Researcher: The target is an integral membrane protein from Microvirga.

Target sequence: MTLSLALAFFLAATLGADAAPAKSKTTPRAGQLAQTVTVSGECTRLVQAGQPVAGCKNILVNTNYSTGVSGYWFMTGNSIVSFAGDGARRLEQASGHVIQSIERVFLTDTAKPAQEEDATEETAIGFCRFSDMTERGSTIECVAHTRAGLYEGAFVTDGNPPKLDTFQLGR

Starting binder sequence: MSAAARRRRRRKRRLIRAILEELRELDRRGASSSSSSDDEDDEIAELAFLLSALWELMSPNPSEETLDSIERQLREFRRRR

Modeller: Every structure here is a computed model, and every outcome a prediction rather than a measurement.

Researcher: Is S to D at binder position 69 neutral for binding?

Modeller: Yes, it is predicted to be neutral, so the starting design stays. In helix 3, serine hydrogen-bonds to the backbone of target Q168. Aspartate bonds to the backbone of G170 instead and still touches L169, apparently an even trade.

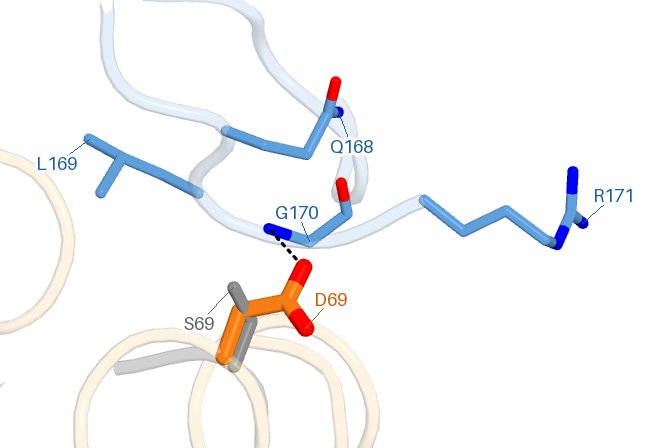
S to D at position 69, with the old side chain gray, the new one orange, and target Q168, L169, G170 and R171 blue. The close-ups each come from a single predicted structure, whose polar contacts are dashed; the text goes by what most predictions agree on, which may be fewer bonds.

Researcher: Does S to V at position 59 improve the fit to the target?

Modeller: No, predicted binding is unchanged, and serine stays. This loop residue only grazes target R29. Valine rests against it, but the closer contact brings no evident benefit.

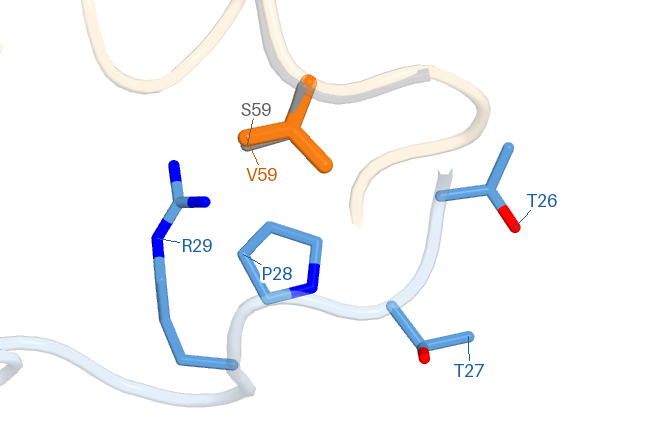
S to V at position 59, beside target T26, T27, P28 and R29.

Researcher: What is your best estimate for L to I at position 20 with Q to M at position 73?

Modeller: Binding is preserved, by this estimate, and neither edit is kept. In helix 1, residue 20 moves from target T108 and A114 to T110. In helix 3, methionine gives up glutamine's hydrogen bond to the target's Q168 backbone and lies against F167 and L169. Binder S69 also loses its bond to Q168, so nonpolar contact may be compensating for lost polar contact.

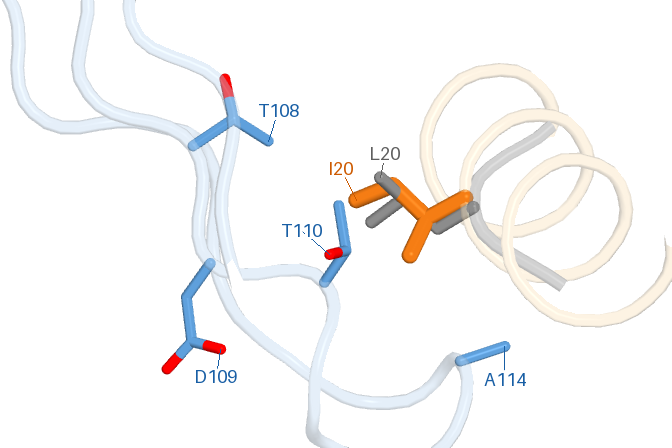
L to I at position 20, near target T108, T110 and A114.

Researcher: Is D to R at position 41 with F to W at position 49 a neutral change?

Modeller: No, it is predicted to be highly detrimental, and both helix 2 edits are dropped. Aspartate sits against target K163, whereas arginine hardly reaches it. Phenylalanine touches target F167 and L169, but tryptophan keeps only F167, and hydrogen bonds from binder S52, T66 and S69 disappear. Charge repulsion, the larger ring or both could be responsible.

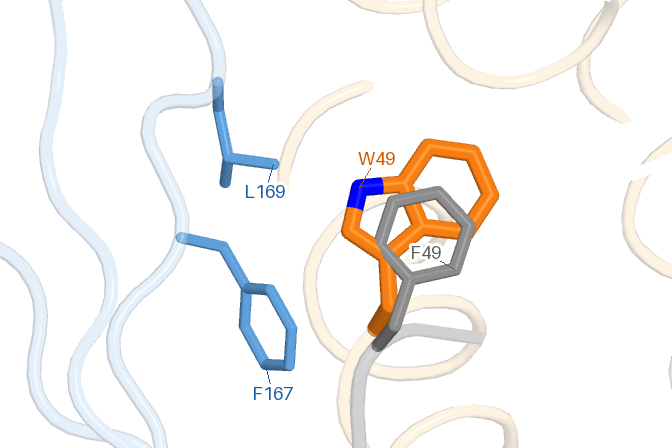
F to W at position 49, with target F167 and L169.

Researcher: Does A to L at position 45 with S to A at position 59 improve complementarity?

Modeller: No, modelled binding is about the same, so neither is adopted. In helix 2, leucine settles against target D165 and F167, which alanine only skims, while residue 59 remains marginal to target R29. Binder N61 gains a hydrogen bond and S52 loses one, so the changes may cancel.

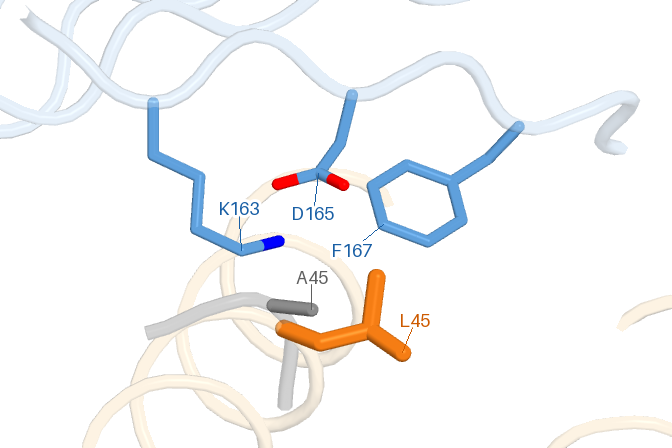
A to L at position 45, facing target K163, D165 and F167.

Researcher: Would F to M at position 49 with P to K at position 60 strengthen, weaken or preserve binding?

Modeller: Weaken it greatly, by this estimate, and the mutant is set aside. It has no reliable modelled placement on the target, so its contacts are unknown. It removes the ring beside target F167 and L169, and a loop proline that brushes target K25. Losing either aromatic contact or loop stiffness might matter.

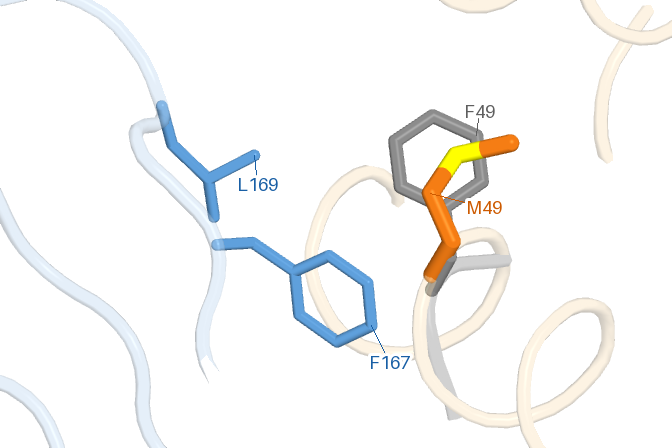
F to M at position 49, with target F167 and L169.

Researcher: Is S to Q at position 59 neutral as far as binding goes?

Modeller: No, it is predicted to be beneficial, and this becomes the best design so far. Glutamine lies against target R29, which serine scarcely meets. Valine also reaches R29 without helping, so glutamine's length or polarity may suit it better. The contacts don't fully explain the gain, since others vanish, including binder R13's salt bridge to target E116.

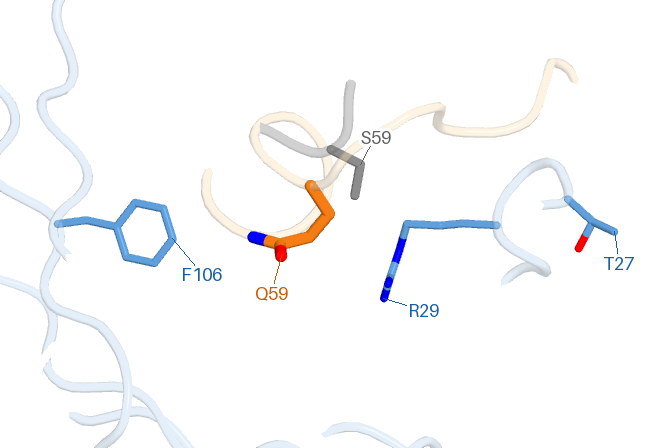
S to Q at position 59, near target T27, R29 and F106.

Researcher: Does M to T at position 58 improve the fit of that new design?

Modeller: No, predicted binding is unchanged, and methionine stays. At this end of helix 2, the shorter threonine retains target F106 but loses A119, suggesting that the A119 contact is dispensable.

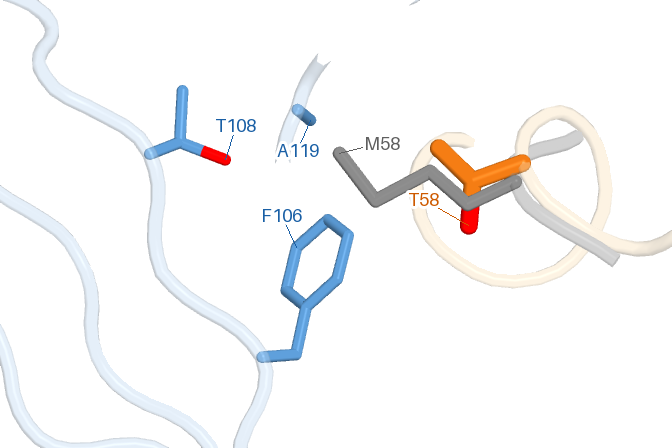
M to T at position 58, beside target F106, T108 and A119.

Researcher: What is your estimate for F to Q at position 49 alone?

Modeller: Predicted binding weakens sharply, so phenylalanine stays. No dependable bound arrangement emerges once a polar amide replaces the ring against target F167 and L169. This mutant isolates position 49, and suggests that phenylalanine's fit to that hydrophobic patch anchors the interface.

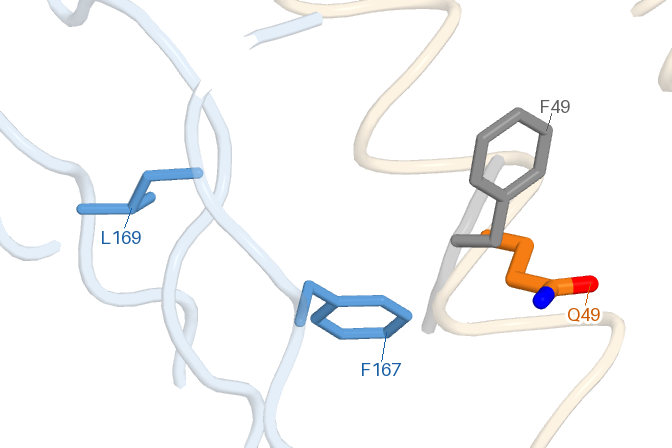
F to Q at position 49, with target F167 and L169.

Researcher: Is D to L at position 27 with A to S at position 45 neutral?

Modeller: No, the pair is predicted to be beneficial, and both join Q59 in the best design so far. In helix 1, residue 27 exchanges its salt bridge with target K57 for a backbone hydrogen bond, and leucine nestles against the target's hydrophobic M75 and I80. Serine's hydroxyl reaches target K163 and D165, making hydrogen bonds that alanine's side chain cannot. Each edit seems matched to its surroundings, but their contributions aren't separated.

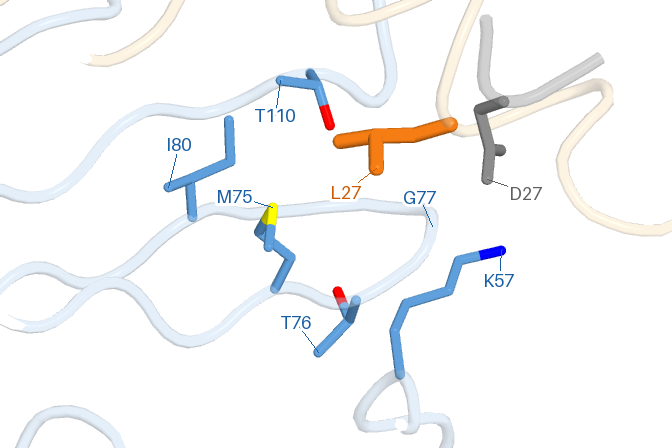
D to L at position 27, near target K57, M75 and I80.

Researcher: Does L to D at position 27 with Q to S at position 59 improve complementarity?

Modeller: No, predicted binding worsens, so L27 and Q59 remain. Aspartate recovers the salt bridge with target K57 but leaves M75 and I80, and serine lets go of target R29. Binder S45 alone therefore seems unable to sustain the gains, though the cost of each reversal is unknown.

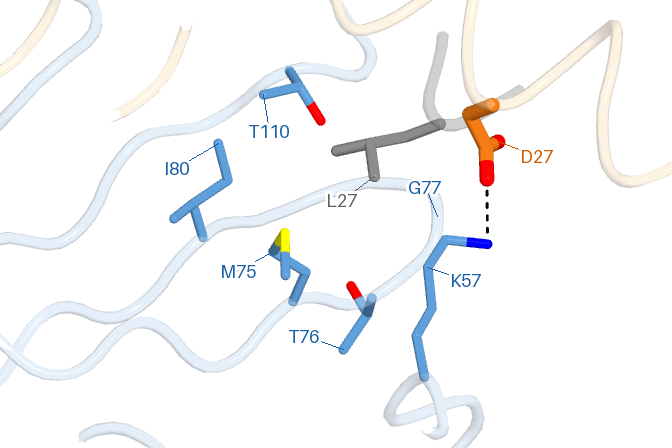
L to D at position 27, near target K57, M75 and I80.

Researcher: Do you expect D to E at position 41 to strengthen, weaken or preserve binding?

Modeller: It is expected to preserve it, and aspartate stays. Both acids lean against target K163, so the extra length seems unimportant while the negative charge is retained.

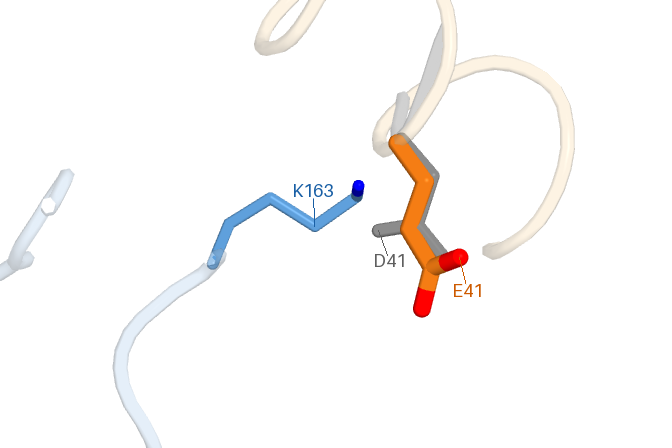
D to E at position 41, beside target K163.

Researcher: Is D to E at position 39 with S to A at position 69 neutral?

Modeller: Yes, in the predictions, and neither is carried forward. Residue 39, in helix 2, has no lasting target contact either way. Alanine loses serine's hydrogen bond to the target's Q168 backbone and touches L169, again suggesting that this bond is optional.

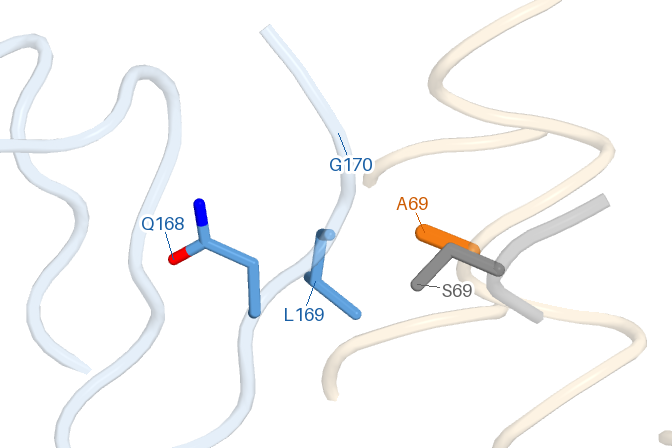
S to A at position 69, with target Q168, L169 and G170.

Researcher: Does L to F at position 27 with A to H at position 53 improve the interface?

Modeller: No, modelled binding becomes much worse, and neither edit is kept. Phenylalanine rests on target K57 and M75 but loses I80 and the backbone hydrogen bond to K57. In helix 2, histidine presses against target L169, which alanine only brushes. Binder I16, L20 and E21 lose contacts too, so added bulk at either position may displace helix 1.

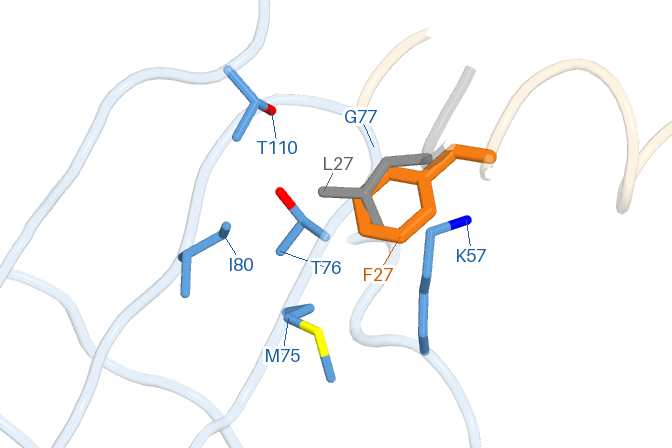
L to F at position 27, near target K57, M75 and I80.

Researcher: Would I to L at position 70 with Q to E at position 73 strengthen, weaken or preserve binding?

Modeller: Weaken it, by this estimate, and both helix 3 edits are dropped. Leucine meets target L169 more fully than isoleucine, but glutamate loses glutamine's bond to the Q168 backbone and finds no stable partner on the target. Binder S52, N61 and S69 lose hydrogen bonds too. The mutant with M73 tolerates losing the Q168 bond, so an unpaired charge may be the trouble, although binder L70 could contribute.

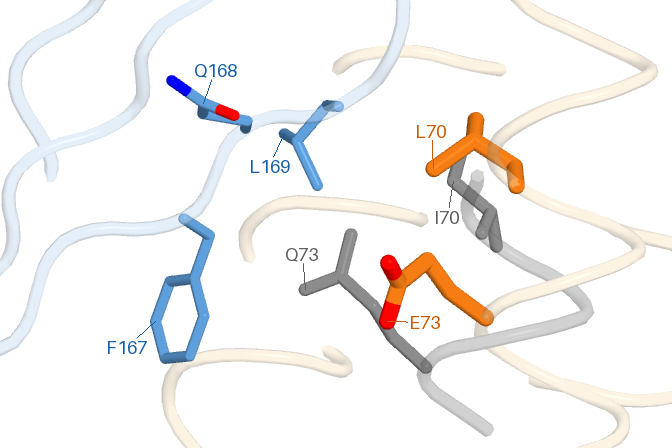
Q to E at position 73 and I to L at position 70, with target F167, Q168 and L169.

Researcher: Is A to F at position 48 with S to L at position 52 a neutral change?

Modeller: No, it is predicted to be severely detrimental, and the mutant is discarded. In helix 2, alanine sits against target T36 and F167, while serine hydrogen-bonds to target T63 and, through its backbone, Y65. The mutant cannot be placed on the target with any certainty. There may be too little room for one or both larger side chains.

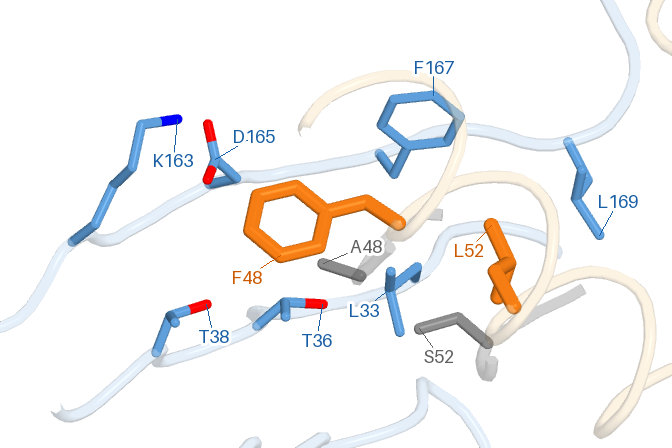
S to L at position 52 and A to F at position 48, near target T36, T38, F167 and L169.

Researcher: Does I to L at position 16 improve complementarity?

Modeller: No, predicted binding is unchanged, and isoleucine stays. Both side chains reach from helix 1 to target E116, and their similar size and chemistry probably make them interchangeable here.

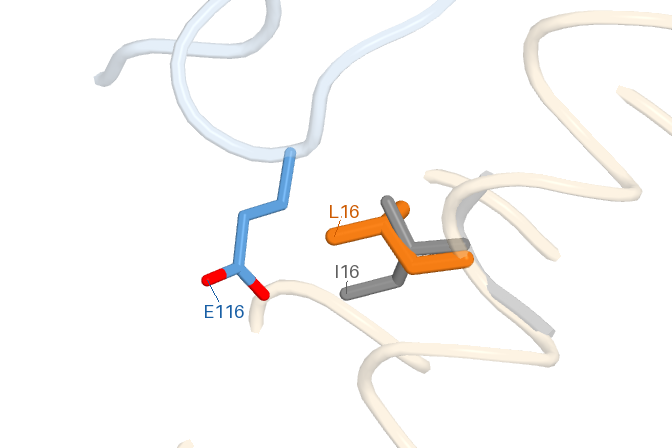
I to L at position 16, beside target E116.

Researcher: Which design is best overall?

Modeller: The one with D to L at position 27, A to S at position 45 and S to Q at position 59. It is predicted to bind far better than the starting design, with a confidently modelled interface.

Final binder sequence: MSAAARRRRRRKRRLIRAILEELRELLRRGASSSSSSDDEDDEISELAFLLSALWELMQPNPSEETLDSIERQLREFRRRR

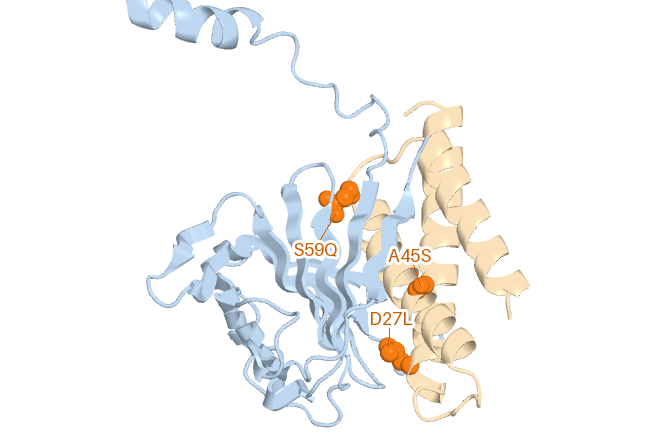
The final complex, with the target pale blue, the binder pale orange, and its changed side chains L27, S45 and Q59 as orange spheres.

Researcher: What does this target want from a binder?

Modeller: The predictions favor a hydrophobic face on helix 2, above all phenylalanine at position 49 against target F167 and L169. Binder L51 and W55 cover the patch around target W73, though no mutant tests them. Nearby, the favored residues are small at 48 and 52, acidic at 41 beside target K163, and serine at 45 to bond with target K163 and D165. Further out, they are leucine at 27 against target M75 and I80, and glutamine at 59 against target R29. Binder positions 16, 58 and 69 appear more forgiving.

The clearest thing to avoid is replacing binder F49, since every mutant that does so is predicted to bind far worse. The predictions also caution against arginine at 41, larger side chains at 48, 52 or 53, phenylalanine at 27, and glutamate at 73 with leucine at 70, though each of those warnings rests on paired edits.